The target was a bacterial protein containing a VOC domain. Its binding site combined a largely hydrophobic patch of strands with loops carrying several acidic residues.

Target sequence: MNIENPVVWFEIYVNDLNRAKSFYEQVFKTELSEIGDPTDEEIKMLGFPGDMESKGKASGALVYMKGMDVGKNSTIVYFFSEDCSVEESRIKDAGGKVERAKMSIGEYGFISLAKDTEGNMIGIHSME

The starting binder was a nanobody (VHH) of 121 residues: QVQLVESGGALVQPGGSLRLSCAASGFTYIIRAVRWYRQAPGKEREWVAGILLVLDITSYEDSVEGRFTISRDDARNTVYLQMNSLKPEDTAVYYCAATFDFNFPYAKTYWGQGTQVTVSS

Predicted structure:
């Protein structure tokens, strides 16, 4: 049976692209890459590492839209982690806020919930 | 081929109202956002108002908030800027900028040619 996850791409809208870049790179120990037309000043996108062609796996981007005030989402993106307490420990110094520290969710592992620098709620999920 | 056409610019007396339109045509892409800019003579272009269509979020520059209202007509692929209580300092060429989802996940912004708004006695 070939069951594919329904999400193919996510976008996290941000008010300050450089501030958000620093937060996500510091918390997740990753490097975001500019995607799209670098001369377009109206929209900037920074892509998380990932393979856009893999099915059942999703990557996404930080999106800045000039002049738009964002960050009040009601959808939560959960990021992969080996142990979510590790990423959680970096959140405060990166400018975010831990809202719910690592907690068990039974047989499905552990989660941590936080606000990024832009007011977006995000999750971090691990089996350990 | 994407085309953006602004319309509705006119000469109006202080305290008057105008409604600008930004109509998009010739596209096969989803419109992500529309913004209005204006440029007065001898000044830099400034952001005025915007709508992030997919999230239905609107934002306004402080000097126009409460006087200007952005709205949409999805059936006509048109975004409007209702300008009330116009002042001489609102005199400018008004431009719309529309950002399209161009070849998922990439986006591209197109600009209209501008429409002149003049507020004077």
């Amino acid at each position: 049976m070939n069951i594919e996850n329904p999400v193919v791409w996510f976008e996290i809208y941000v008010n300050d692209l450089n501030r958000a870049k620093s937060f996500y790179e510091q918390v997740f120990k990753t490097e975001l890459s500019e995607i799209g037309d670098p001369t377009d000043e109206e929209i900037k996108m920074l892509g998380f590492p990932g393979d856009m062609e893999s099915k059942g796996k999703a990557s996404g981007a930080l999106v800045y839209m000039k002049g738009m005030d964002v960050g009040k989402n009601s959808t939560i993106v959960y990021f992969f982690s080996e142990d979510c307490s590790v990423e959680e420990s970096r959140i405060k110094d990166a400018g975010g806020k831990v809202e719910r520290a690592k907690m068990s969710i039974g047989e499905y592992g552990f989660i941590s919930l936080a606000k990024d620098t832009e007011g977006n709620m995000i999750g971090i999920h691990s089996m350990e | 081929q994407v085309q953006l056409v602004e319309s509705g610019g006119a000469l109006v007396q202080p305290g008057g109202s105008l409604r600008l339109s930004c109509a998009a045509s010739g596209f096969t892409y989803i419109i992500r956002a529309v913004r209005w800019y204006r440029q007065a003579p001898g000044k830099e272009r400034e952001w005025v108002a915007g709508i992030l269509l997919v999230l239905d979020i609107t934002s306004y520059e402080d000097s126009v908030e409460g006087r200007f209202t952005i709205s949409r007509d999805d059936a006509r692929n048109t975004v409007y800027l209702q300008m009330n209580s116009l002042k001489p300092e609102d005199t400018a060429v008004y431009y719309c900028a529309a950002t399209f989802d161009f070849n998922f996940p990439y986006a591209k912004t197109y600009w209209g040619q501008g429409t002149q708004v003049t507020v004077s006695s």

None of these binders was made or tested, so all structures and effects on binding are predictions. Numbering runs sequentially along each chain and follows no antibody scheme. Every edit was made to the binder, always on the best design so far, called the working design.

## Design 1: T99S and F104R

In CDR3, T99 rested against target I43 and M65, and F104 against target W9. Replacing them with serine and arginine was predicted to be severely damaging, and no reliable binding pose emerged. Both edits removed nonpolar surface from hydrophobic contacts, so either could have been responsible.

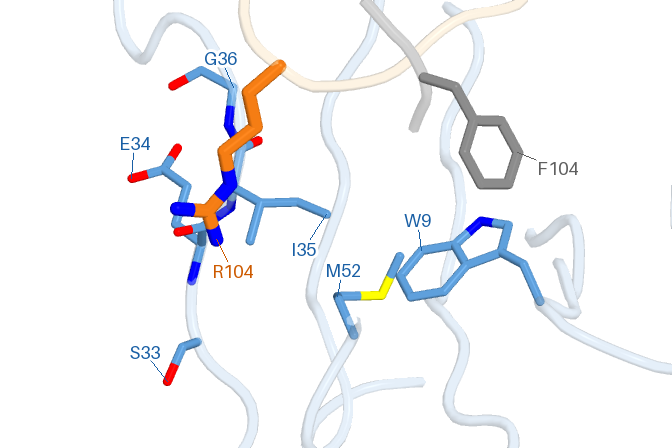
F104R is overlaid on the earlier pose near target W9, I35 and M52, with the old side chain gray, the new one orange and target residues blue. These views use one predicted model apiece and draw its polar contacts as dashes; a bond that most other predictions lack is treated as absent in the text.

## Design 2: S59M and T109H

S59 in CDR2 touched target M68 and hydrogen-bonded to the backbone of D69, while T109 in CDR3 bonded to target D40 and lay against E42. Methionine and histidine here were expected to reduce affinity sharply. The binder could not be placed with confidence, perhaps because the larger side chains could not reproduce the short hydroxyl bonds.

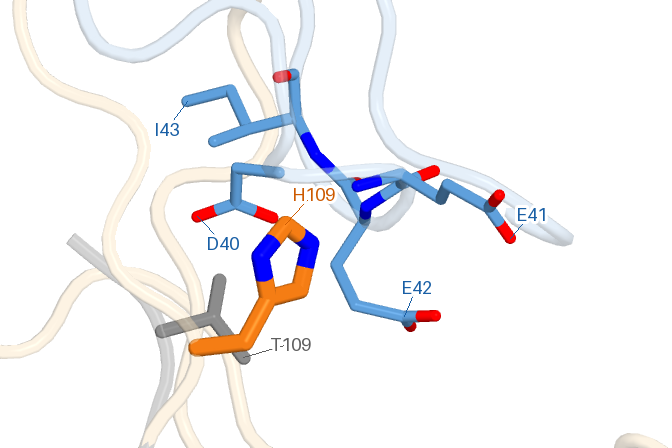
T109H is overlaid on the earlier pose beside target D40 and E42.

## Design 3: A33L and L52I

A33 in CDR1 only grazed target M65, and L52 in CDR2 leaned on target Y13. Changing them to leucine and isoleucine was predicted to be highly damaging and left the pose uncertain. Leucine may have overfilled a small space, or isoleucine's branch near the backbone may have fitted poorly.

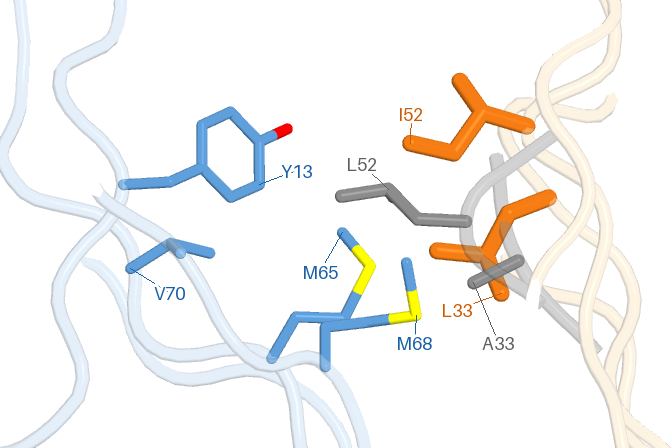
L52I and A33L are shown with target Y13, M65 and M68.

## Design 4: R35K and I57L

R35 in CDR1 formed a salt bridge with target E42, whereas I57 in CDR2 brushed the target loop from M68 to V70. The swaps to lysine and leucine were expected to reduce affinity greatly. No dependable pose was available to explain why, but preserving charge and hydrophobicity was evidently not enough.

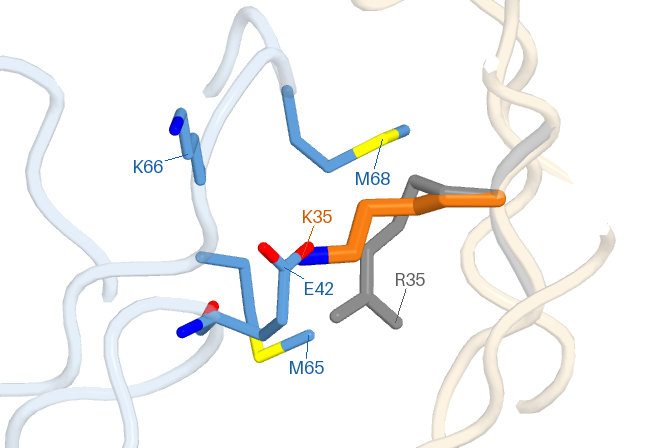
R35K is overlaid on the earlier pose near target E42 and M65.

## Design 5: L55W and S59R

This design enlarged two CDR2 residues: L55, at the edge of target Y13, and S59, which contacted target M68 and D69. The pair was predicted to be very damaging, with no convincing pose. Arginine might have complemented the acidic D69, but the added bulk at either position probably crowded the interface.

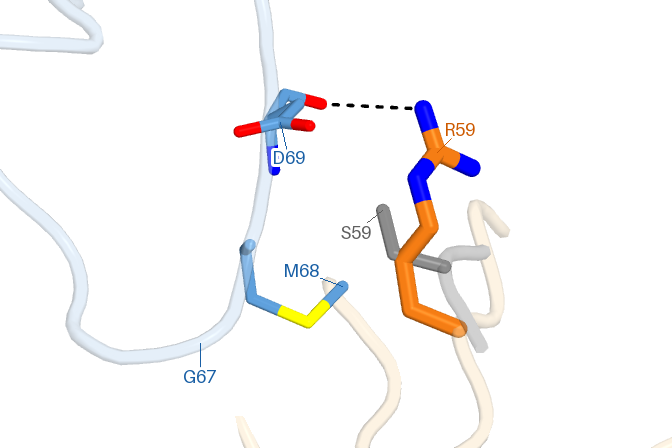
S59R is shown beside target G67, M68 and D69.

## Design 6: I57L and P105L

Leucine replaced both I57, which skimmed target M68, and P105 in CDR3, which sat on target W9. Together the edits were expected to enhance affinity, and this became the working design.

L57 settled against target M68, while L105 kept the W9 contact and gained a backbone-to-backbone hydrogen bond with target G36. Proline lacks an amide hydrogen and restricts the backbone, so its removal plausibly allowed that bond. Elsewhere, binder A33 engaged target M65, F104 reached target V8, and Y106 traded target I35 for D37.

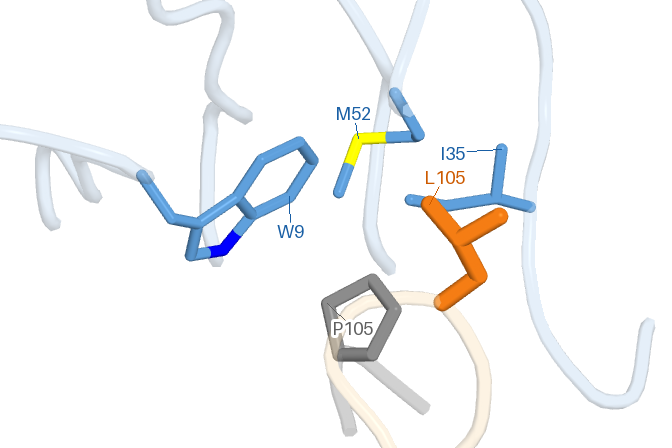
P105L is shown with target W9, I35 and M52.

## Design 7: R35L and K108R

R35 lay against target M65 and formed its salt bridge with E42, while K108 in CDR3 only approached target D37 and D40. Substituting leucine and arginine was predicted to be advantageous, and both edits joined the working design.

L35 still contacted target E42 and M65 without the salt bridge, R108 stayed marginal beside target D40, and framework W47 gained contact with target K66. Nonpolar fit may have mattered more than charge at position 35, which would also agree with the lysine result, though neither edit was tried alone.

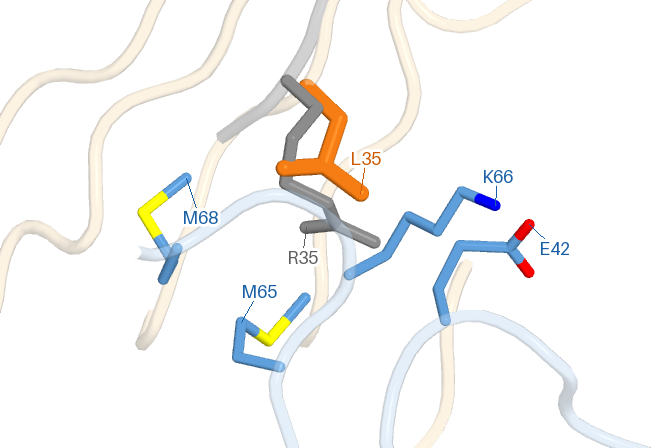
R35L is shown with target E42, M65 and K66.

## Design 8: R32P and L105K

R32 in CDR1 made a salt bridge with target E11, a hydrogen bond to Y13 and a contact with I43. L105 engaged target W9 and G36. Proline and lysine in their places were expected to reduce affinity steeply, and the pose became unreliable. Proline could supply none of arginine's polar side-chain bonds, and lysine likely suited the hydrophobic patch poorly.

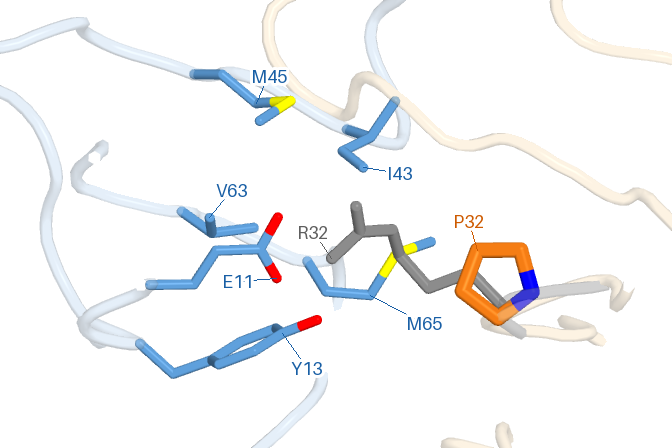
R32P is overlaid on the earlier pose near target E11, Y13 and I43.

## Design 9: L57I and L105P

Two positions returned to their starting residues: L57, by now only lightly touching target M68 to V70, and L105, which met target W9 and G36. The reversal was predicted to be damaging.

I57 was just as peripheral, but P105 lost the bond to target G36. Binder F104 also left target V8, and Y106 moved from target D37 back to I35. This pointed to position 105 as the likelier cause.

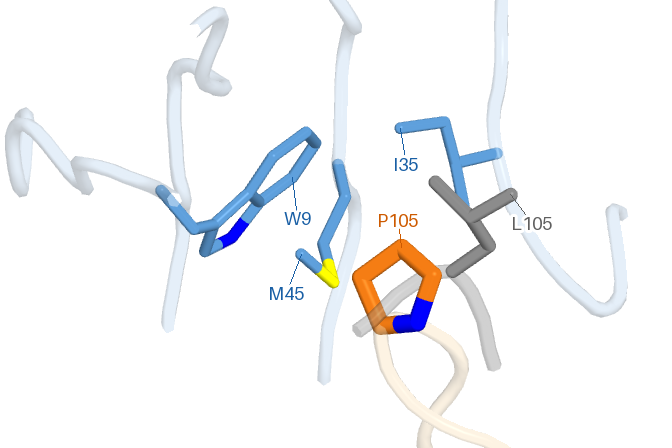
L105P is shown with target W9, I35 and M45.

## Design 10: G50W and F104L

G50 in CDR2 scarcely reached target M68, while F104 spread across target V8, W9 and M52. A large drop in affinity was expected from changing them to tryptophan and leucine. No trustworthy pose resulted. There may have been no room for tryptophan, and leucine may have covered less of the patch than the aromatic ring.

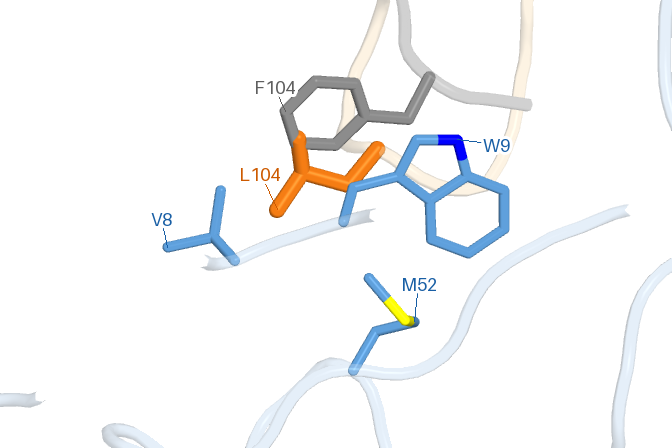
F104L is shown with target V8, W9 and M52.

## Design 11: I51W and L52I

In CDR2, I51 made glancing contact with target M68, and L52 pressed on target Y13 and M68. Tryptophan and isoleucine at these positions were predicted to be strongly damaging.

W51 remained peripheral, I52 added target M65 to its contacts, and binder W47 lost target K66. These small shifts did not explain so large an effect.

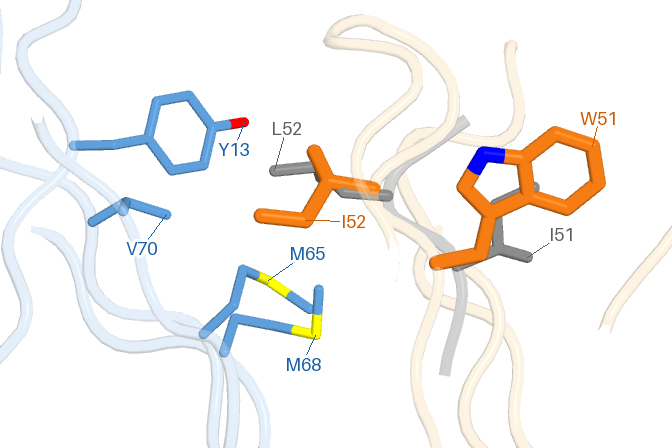
L52I and I51W are shown with target Y13, M65 and M68.

## Design 12: A33G and T58I

A33 rested on target M65, whereas T58 in CDR2 had no consistent contact with the target. The edits to glycine and isoleucine were expected to reduce affinity substantially.

G33 nearly lost target M65, I58 only brushed target M68, and binder W47 parted from target K66. Removing alanine's methyl group probably cost packing and may have loosened the backbone.

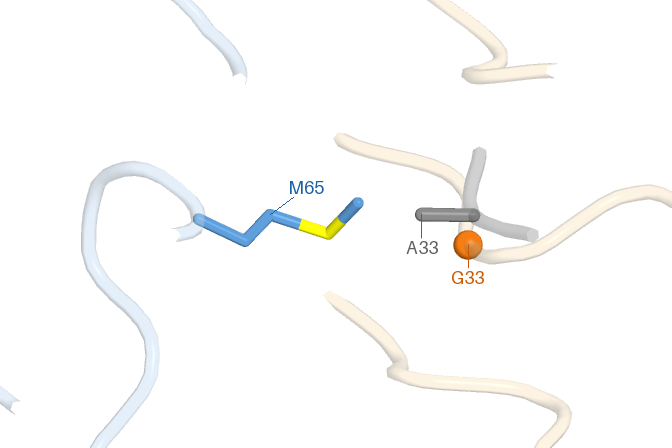
A33G is shown beside target M65.

## Design 13: L105Y and A107W

Aromatic residues replaced L105, which met target W9 and G36, and A107 in CDR3, which touched target I43. This combination was predicted to be damaging.

Y105 kept its contacts and added target I35 and M52, and W107 extended to target M45. However, binder R32 lost its contact with target I43. The bulky rings may have displaced an existing interaction, so broader contact did not mean a better fit.

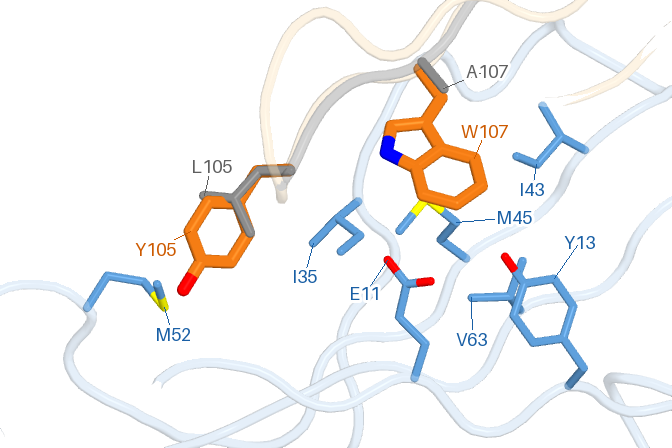
A107W and L105Y are shown with target I35, I43, M45 and M52.

## Design 14: L52W and V54M

L52 spanned target Y13 and M68, and nearby V54 just reached Y13. Enlarging them to tryptophan and methionine was expected to reduce affinity severely.

W52 exchanged target Y13 for M65, and M54 made no lasting contact. Binder L35, L55 and S59 lost their packing against target M65, Y13 and M68, respectively. That disruption apparently outweighed a new salt bridge from R108 to target D37 and a contact between R32 and target M65.

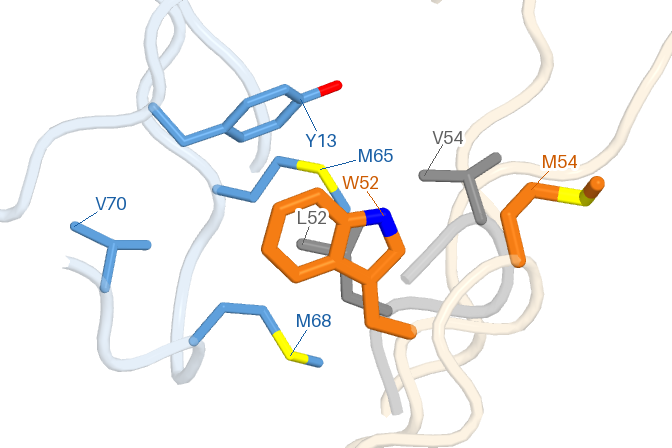
L52W and V54M are shown with target Y13, M65 and M68.

## Design 15: G50I and F104V

G50, on the fringe of target M68, became isoleucine, and F104, which covered target V8, W9 and M52, became valine. The change was predicted to be highly damaging and gave no credible pose. As in design 10, crowding at position 50 could not be separated from loss of the ring at 104.

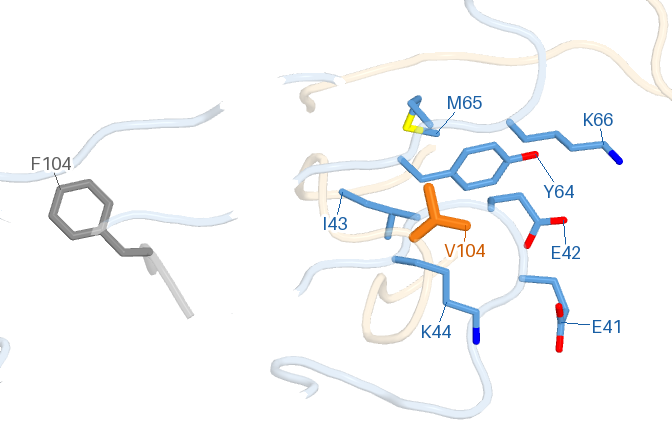
F104V is overlaid on the earlier pose, with target E42, I43 and M65 among the residues drawn.

## Design 16: A33G and L105P

A33 contacted target M65, and L105 held target W9 and G36. Introducing glycine and proline was expected to reduce affinity.

G33 largely withdrew from target M65, although binder L52 gained contact there. P105 again lost the bond to target G36, and binder F104 and Y106 shifted as in design 9. The penalty was smaller than in design 12, hinting that T58I had contributed to that result.

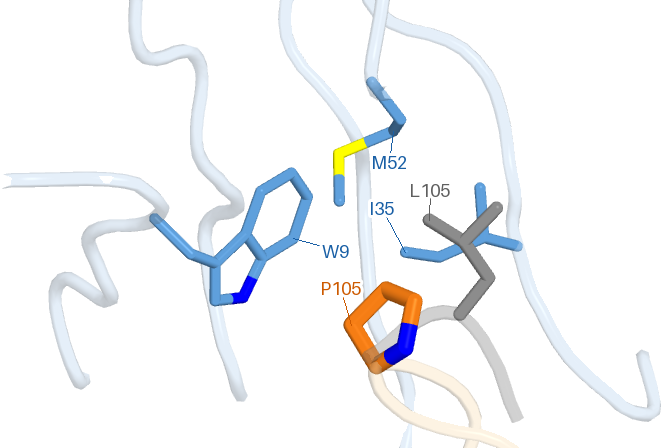
L105P is shown with target W9, I35 and M52.

## What the predictions favored

The overall best was design 7, carrying R35L, I57L, P105L and K108R. Together these edits were expected to enhance affinity greatly over the start, though the interface was modelled with only moderate confidence.

Final sequence: QVQLVESGGALVQPGGSLRLSCAASGFTYIIRAVLWYRQAPGKEREWVAGILLVLDLTSYEDSVEGRFTISRDDARNTVYLQMNSLKPEDTAVYYCAATFDFNFLYARTYWGQGTQVTVSS

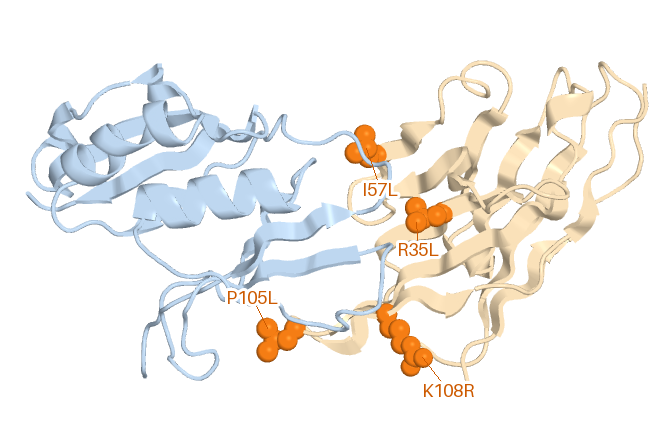
The final complex is shown with the target pale blue, the binder pale orange and the side chains that differ from the start as orange spheres.

Because edits came in pairs, preferences at single positions remained inferences. The predictions favored closely fitted hydrophobic side chains on the binder: alanine at 33 and leucine at 35 against target M65, leucine at 52 against target Y13 and M68, and compact T99 and A107 against target I43. Beside target W9, they favored an aromatic ring at 104 and leucine at 105, whose backbone could bond to target G36.

The best design also kept polar anchors: R32 to target E11 and Y13, Y37 to target E42, and the small hydroxyl residues S59 and T109 to target G67 and D40, respectively. A salt bridge from position 35 appeared dispensable.

The predictions argued against proline at 32 or 105, glycine or leucine at 33, loss of the ring at 104, and extra bulk in CDR2 or at 107 and 109.